Tuning a helical minibinder against a cyanobacterial response regulator

The target was the CheY-like receiver domain of a response regulator from Cyanobacteriota, a protein that also has a winged-helix DNA-binding domain. The binding site covered one face of a helix near its N-terminus and the loops beside it.

Target sequence: MAKKILIVEDTHAEQQMISALLTHAGFTVAITDSAESAWKWLEENSIPNLILLDIVMPGESGLDLCRKIRDHEQWKDIPILFCSSKSEDFDRFWALRQGGNEYITKPYAPQKLIEAVAQHVV

The starting design was an 82-residue minibinder: MRRRRRRRRRERENRKKIRQYQAHMLDLLILIARALRRFERARRRGSEEEEAAEREFRFLIFIYALYLIQFIDHLREVRRQQ

Predicted starting complex, target first:
Amino acid sequence: MAKKILIVEDTHAEQQMISALLTHAGFTVAITDSAESAWKWLEENSIPNLILLDIVMPGESGLDLCRKIRDHEQWKDIPILFCSSKSEDFDRFWALRQGGNEYITKPYAPQKLIEAVAQHVV
Amino acid sequence: MRRRRRRRRRERENRKKIRQYQAHMLDLLILIARALRRFERARRRGSEEEEAAEREFRFLIFIYALYLIQFIDHLREVRRQQ
């Protein structure tokens, strides 16, 4: 059974890139374009095997979403990988402190994205 | 002074990302060239691997195109900041 990855990313080009890479690697993907739509998706669907999450989005940030997921009784253990244009050491530290399992900076090598997802997917 | 430091940091980050895009795109071009050679060999031999080799070649071309779009968008944003 293919593992399911929920992608939370507001940029269409990045959505296409991530979806193409993960589908090619054998994952099933679902795409949402905001923290709000990701939350709705989680309420309406079975628990994904991993969430790939951008930090900078219009409205609620990926960090805010991560905190909410970690506070949720049913979803608190879902692996969360951040994939973000924010590349300072503090950005990584803070994201992991908020409950993220890994942090990938954009632009990433395609193989690095696939490897990180494979390493953390449950 | 703080405003000047933030601008210099952003400019360094922009240049770093340009170099990263360039490096990743070069790596992809190398992979594309290898995939093309594998596809051509499989085609000449009538190998069962021909279809899979073609799919891998086309996949890498598609990924390269997406990277190029992201790189161009980054260059446009850098220019707008100047």

The binder met the site with two helices. Its first lay along the target's Pro107, Tyr108 and Ala109 and reached toward Ser85 and Ser87, while its second covered the target helix bearing Met17, Ala20 and Leu21. All structures here were predicted, and every effect on binding came from a calculation on the modelled interface, with nothing measured at the bench. Each mutant was built on the best design so far, called the reference, and compared with it.

Ser47Gly, in the loop between the binder's helices, performed about as well as the starting design in silico and was not kept. Neither residue made steady contact with the target. Elsewhere, binder Lys17 gained a hydrogen bond to the backbone of target Lys106 and binder Leu28 settled against target Pro110, with no evident benefit.

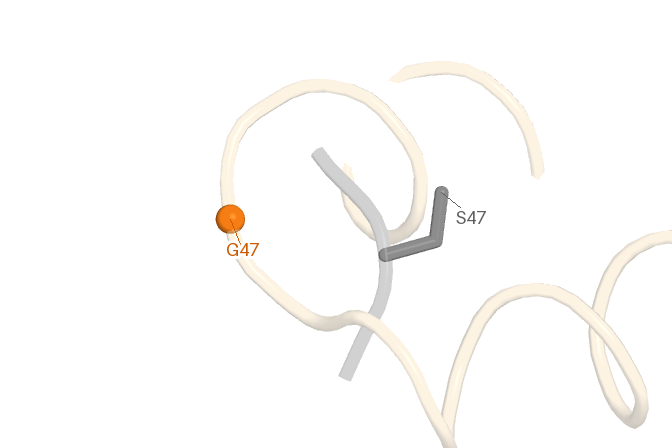
Ser47Gly, with the old side chain in gray and the new in orange; target residues, otherwise blue, are too distant to appear. Each close-up shows one of several predicted models, with close polar atoms joined by dashes; a bond that most other predictions lack is treated as absent in the text.

Gln20Val/Ile63Leu, one substitution in each binder helix, underperformed the reference by a wide margin. Valine rested on target Pro107 as glutamine had, and leucine kept isoleucine's contacts with target Met17 and Leu21 while adding Pro110. The contacts therefore did not explain the drop. Valine's lower helix propensity or leucine's different branching may have mattered, but neither substitution was tested alone.

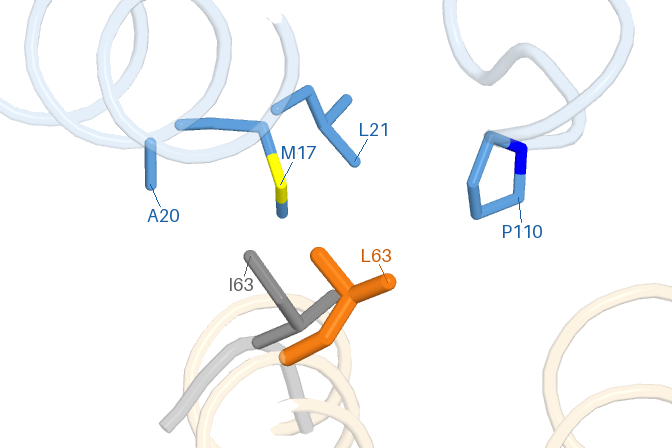
Ile63Leu beside target Met17, Ala20, Leu21 and Pro110.

Lys17Glu/Tyr21Thr, both in the first helix, also underperformed heavily in silico. In the reference, binder Lys17 hydrogen-bonded to the backbone of target Ser85, and both Lys17 and Tyr21 leaned on target Pro107. The mutant could not be placed reliably on the target. Reversing a charge and shrinking an aromatic side chain may together have removed too much support along these loops.

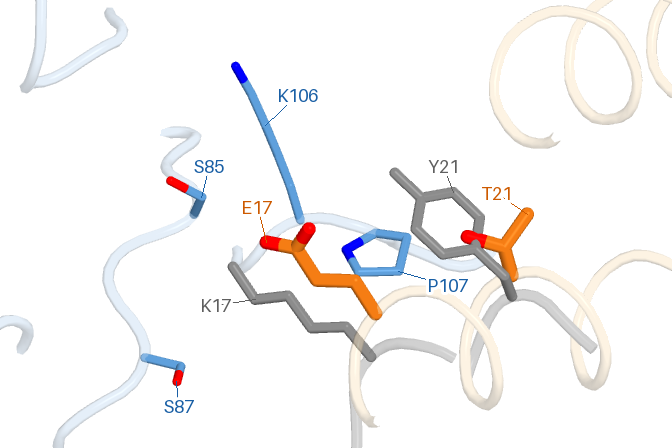
Lys17Glu/Tyr21Thr with target Ser85, Ser87, Lys106 and Pro107.

Arg4Glu, near the binder's N-terminus, made no real difference to predicted binding. This charge reversal lay outside the interface, where neither side chain had a lasting partner on the target.

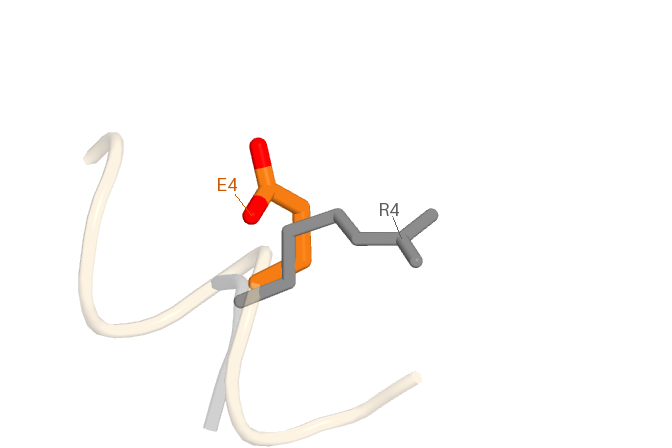
Arg4Glu, with no target residue near enough to show.

Glu50Leu, early in the second helix, came out level with the reference. Position 50 stayed clear of the target whether acidic or hydrophobic. The contact between binder Leu28 and target Pro110 appeared again, once more without a computed gain.

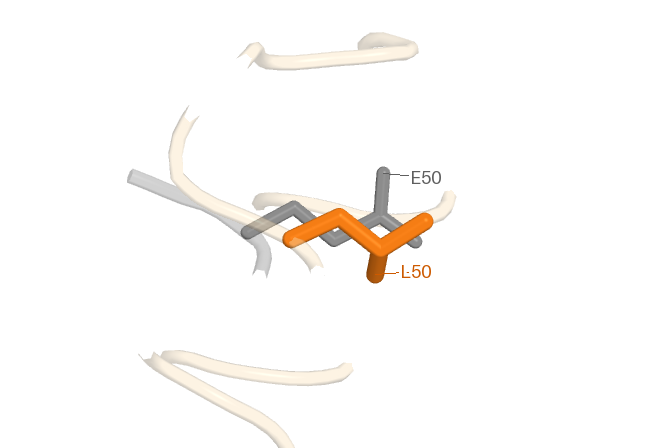
Glu50Leu, with the target out of drawing range.

Tyr21Val underperformed in silico. Valine still touched target Pro107, but the hydrogen bond from binder Glu13 to target Ser87 disappeared. Aromatic rings stack well against proline, so a small branched side chain was probably a poorer cover for Pro107, even though the contact survived.

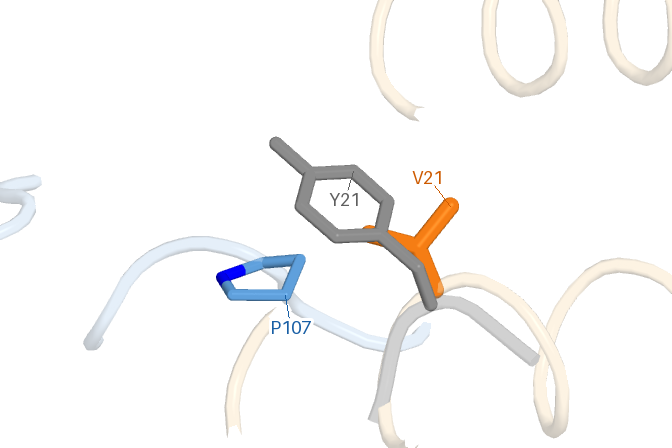
Tyr21Val next to target Pro107.

With Phe59Leu, in the second helix, the design greatly underperformed the reference. The phenylalanine had lain across target Ala20, Leu21 and His24, and with leucine the prediction yielded no trustworthy bound arrangement. Because this was a single substitution between two hydrophobic residues, it suggested that the patch needed the reach or flat face of the ring as well as its nonpolar character.

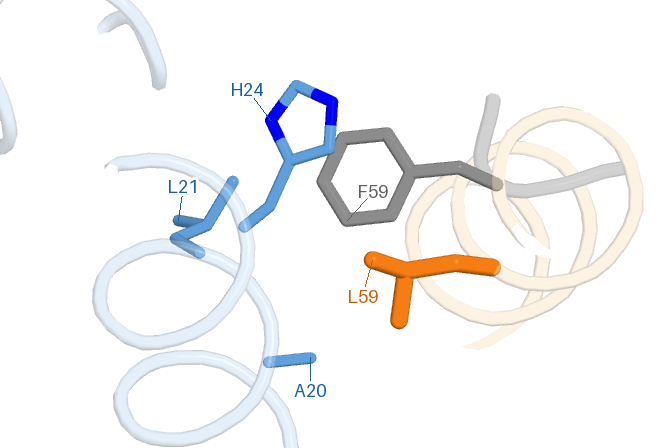
Phe59Leu with target Ala20, Leu21 and His24.

Lys17Ser roughly matched the reference in silico. Serine lost the hydrogen bond to the backbone of target Ser85 and only grazed Pro107. The bonds from binder Glu13 to target Ser87 and from binder Gln70 to target Glu14 also went, while binder Leu28 met target Pro110. Lysine thus looked dispensable, which suggested that Lys17Glu/Tyr21Thr had suffered from the added acid, the missing tyrosine or both. It also made the lost Glu13 bond a less likely explanation for Tyr21Val.

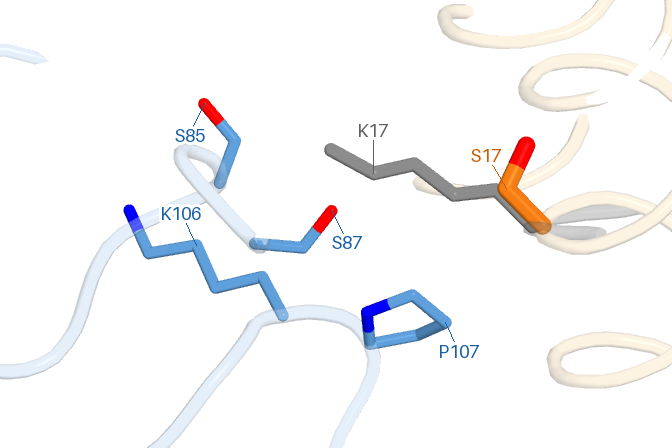
Lys17Ser near target Ser85, Ser87, Lys106 and Pro107.

Leu66Gly/Tyr67Glu, at adjacent positions in the second helix, underperformed severely. Binder Leu66 had covered target Gln16 and Met17, while Tyr67 had sat against Met17 and Pro110 and hydrogen-bonded to the backbone of Tyr108, bridging the two halves of the site. The mutant had no dependable predicted placement. Lost packing, a helix-loosening glycine and a charge facing nonpolar surface were all plausible causes that could not be separated.

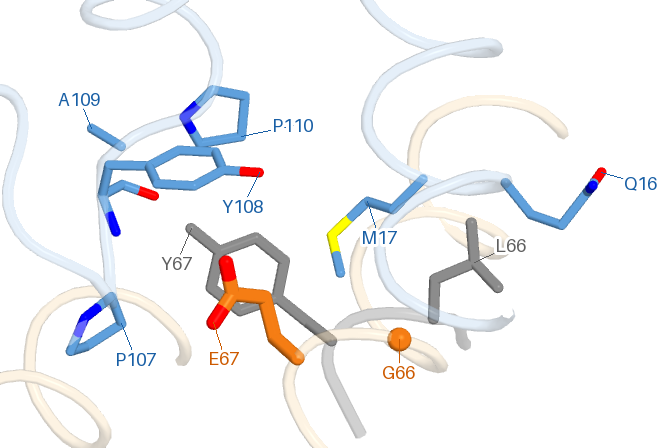
Leu66Gly/Tyr67Glu with target Gln16, Met17 and Pro107 through Pro110.

Leu28Ile, in the first helix, left predicted binding essentially unchanged. Isoleucine rested against target Pro110, which leucine had only brushed. As before, closer contact here brought no advantage, and the starting design remained the reference.

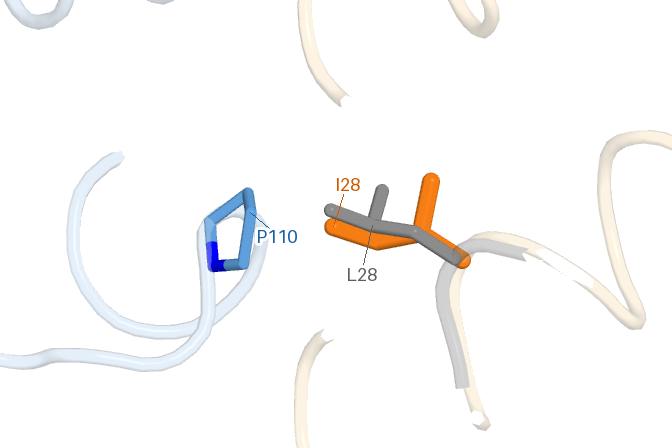
Leu28Ile beside target Pro110.

His24Asn, in the binder's first helix, outperformed the reference in silico. Histidine had hydrogen-bonded to the backbone of target Pro107 and lain against Pro107, Tyr108 and Ala109. Asparagine bonded to the backbone of Tyr108 instead and kept the Ala109 contact, and binder Leu28 closed onto target Pro110. Since that Leu28 contact had also appeared in neutral mutants, the likelier explanation was a better fit of the short amide to the loop's backbone. His24Asn was carried forward into the new reference.

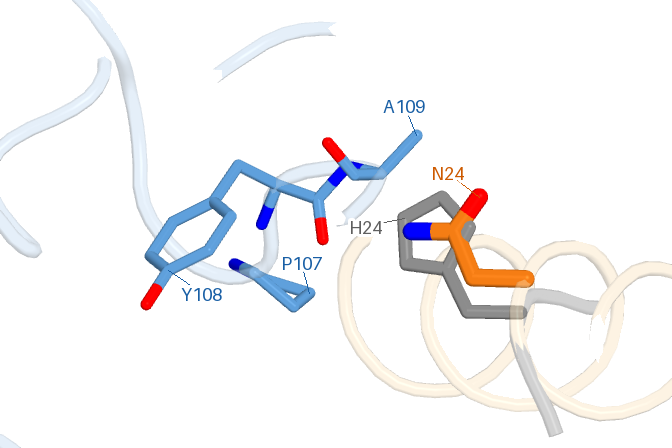
Binder His24Asn with target Pro107, Tyr108 and Ala109.

Against that reference, Asn24Gln/Glu50Ala underperformed by a large amount. Glutamine still touched target Ala109 but did not bond to the Tyr108 backbone, and binder Leu28 came away from target Pro110. Position 50 had no steady contact before or after and had already tolerated leucine. Suspicion therefore fell on glutamine, whose extra methylene may have misplaced the amide in this design, although the pair did not isolate it.

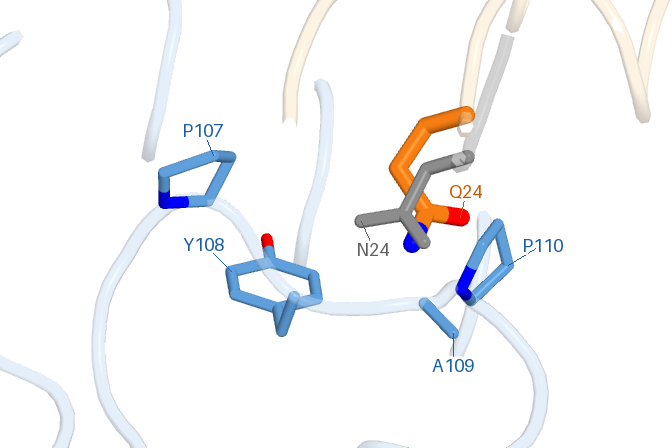
Asn24Gln alongside target Pro107, Tyr108, Ala109 and Pro110.

Arg45Ile, at the far end of the first helix, performed on a par with the reference. Neither arginine nor isoleucine engaged the target, so the added hydrophobic surface had nothing there to cover.

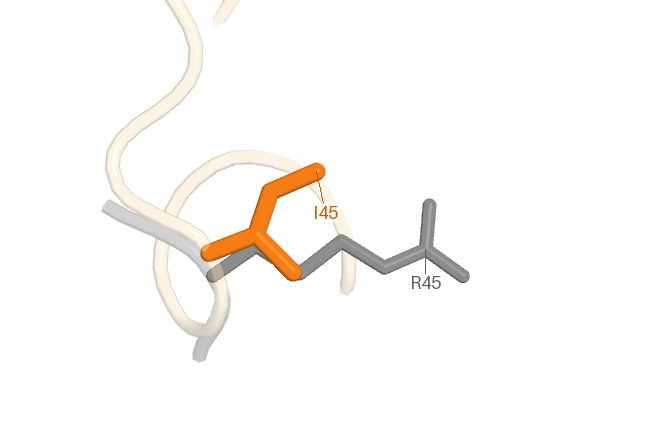
Arg45Ile, too far from the target for any of its residues to be drawn.

Leu31Ile/Gln70Gly also tied with the reference in silico. Binder position 31 gave up a glancing contact with target Gln111, and glycine at 70 removed the hydrogen bond to target Glu14. That bond appeared to be worth little, as is common for exposed polar groups that can pair with water just as well.

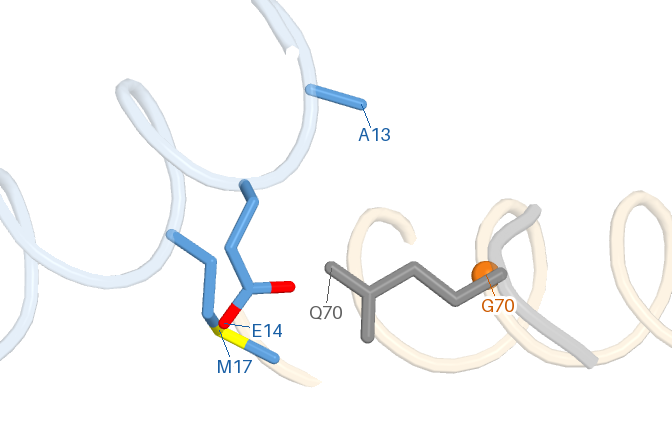
Gln70Gly opposite target Ala13, Glu14 and Met17.

Gln70Ile/Asp73Leu, about a turn apart on the second helix, outperformed the reference in the calculation. Isoleucine exchanged the hydrogen bond to target Glu14 for packing against Ala13, Glu14 and Met17. Leucine just reached target Thr11, where aspartate had made no steady contact. Meanwhile, binder Glu13 lost its bond to target Ser87, and binder Ile63 parted from Met17. The wider nonpolar contact at 70 was an appealing explanation, but removing an acid from the neighborhood of target Glu14 might also have helped. Both substitutions joined His24Asn in the reference.

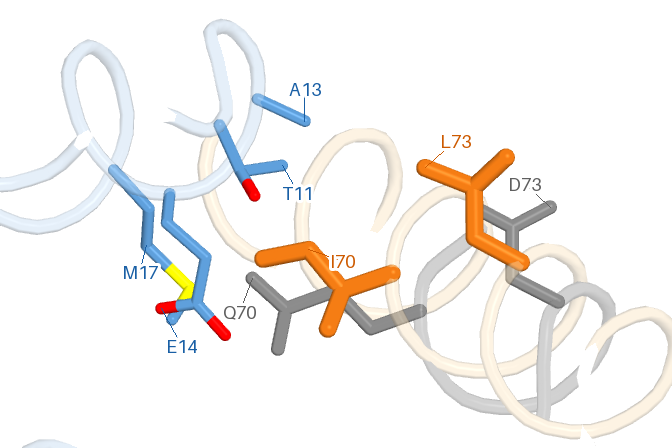
Gln70Ile/Asp73Leu with target Thr11, Ala13, Glu14 and Met17.

Asn24Gln/Glu50Ala, repeated on this updated reference, came out about even in silico and was not adopted. Glutamine again lacked the backbone hydrogen bond, but now lay against both target Tyr108 and Ala109, while position 50 stayed out of contact. Binder Ile63 regained target Met17, and binder Tyr67 picked up target Pro107. This extra packing may have offset the missing bond. The cost of the same pair of substitutions evidently depended on the rest of the design.

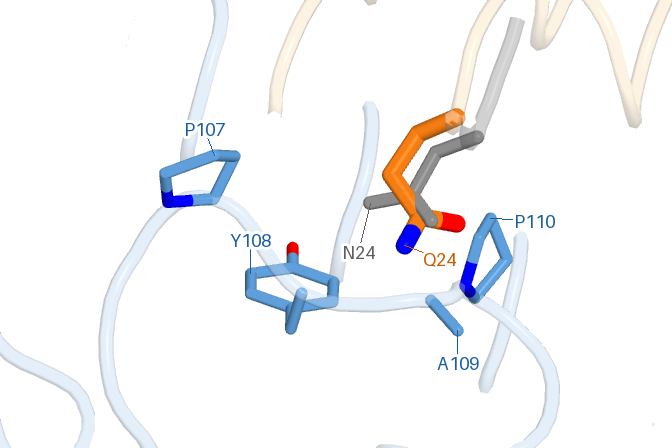
Asn24Gln with target residues Pro107 through Pro110.

Arg6Glu had no appreciable effect on computed binding. Like position 4, this spot near the start of the first helix made no lasting contact with the target under either charge.

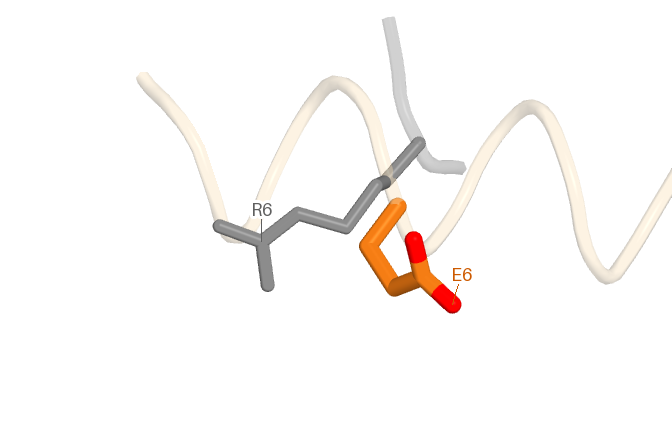
Arg6Glu, with no target residue close enough to appear.

Leu31Arg neither outperformed nor underperformed the reference. Leucine had no steady target contact in this design, and the longer arginine merely skimmed target Gln111, consistent with a tolerant position on the rim of the interface.

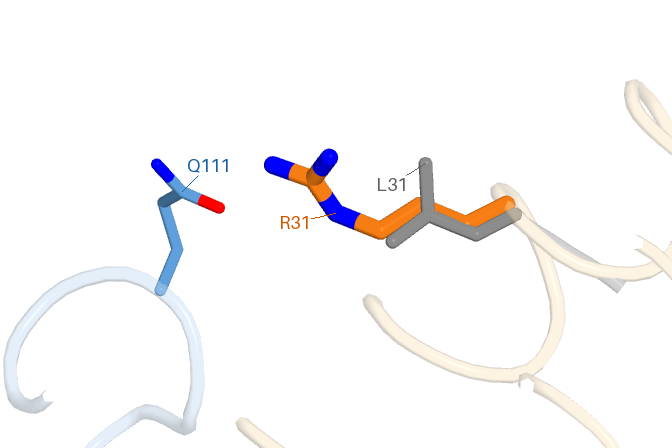
Leu31Arg near target Gln111.

Tyr21Met/Asn24Met underperformed drastically in silico. Binder Met21 still touched target Pro107, and Met24 spread over Pro107, Tyr108 and Ala109, but it could not replace asparagine's hydrogen bond to the Tyr108 backbone. Binder Tyr67 lost its own bond to that backbone, and binder Gln20 and Leu28 left target Pro107 and Pro110, respectively. The flexible methionines seemed to unsettle the fit along the whole loop, though the share due to each was unknown.

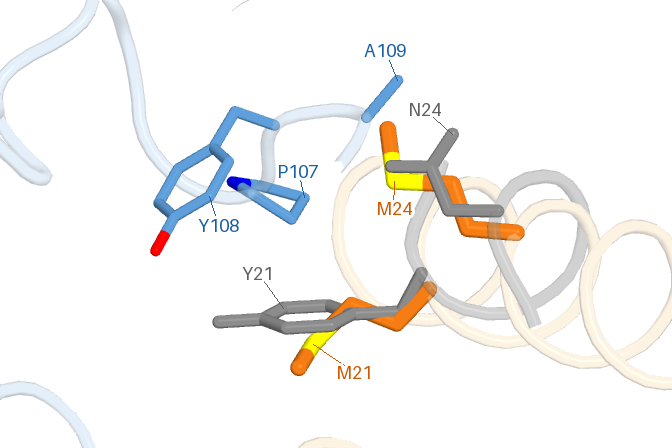
Tyr21Met/Asn24Met with target Pro107, Tyr108 and Ala109.

The best design overall was His24Asn/Gln70Ile/Asp73Leu, which far outperformed the starting design in silico and had a confidently predicted interface.

Final sequence: MRRRRRRRRRERENRKKIRQYQANMLDLLILIARALRRFERARRRGSEEEEAAEREFRFLIFIYALYLIIFILHLREVRRQQ

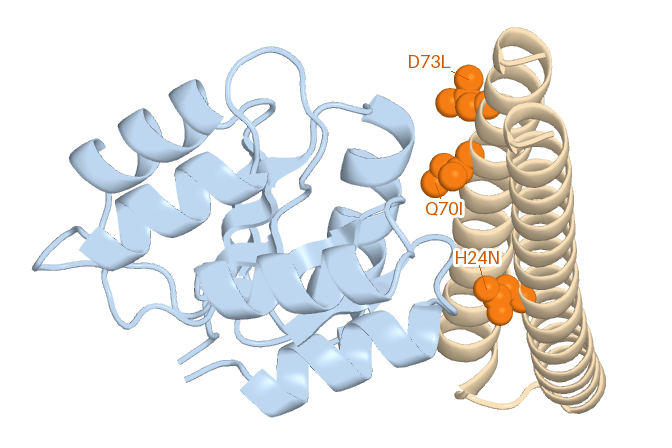
The final complex, with the target in pale blue, the binder in pale orange and the side chains that differ from the start as orange spheres.

Along the target helix, the predictions favored a continuous hydrophobic stripe from the binder's second helix. Phe59 covered target Ala20, Leu21 and His24, and leucine was no substitute for its ring. Beside it, Phe62 met target Ala20, Ile63 met Leu21, and Leu66 met Gln16 and Met17, while Tyr67 linked Met17 to Pro110 and the Tyr108 backbone. Positions 63, 66 and 67 were changed only in double mutants, and Phe62 and Glu56, which hydrogen-bonded to target His24, were never varied. Extending the stripe with Ile70 and Leu73 together improved predicted binding.

Along the target's Pro107 loop, the predictions favored an aromatic side chain at binder position 21 and a short amide at 24 that could bond to the backbone, with glutamine tolerated only once Ile70 and Leu73 were present. They disfavored shrinking Tyr21 or Phe59, as well as the pairs Gln20Val/Ile63Leu, Lys17Glu/Tyr21Thr, Leu66Gly/Tyr67Glu and Tyr21Met/Asn24Met. Serine at 17 and the substitutions at the rim or away from the site made little difference. The best modelled binding came from broad nonpolar coverage of the target helix combined with well-placed hydrogen bonds to the loop's backbone.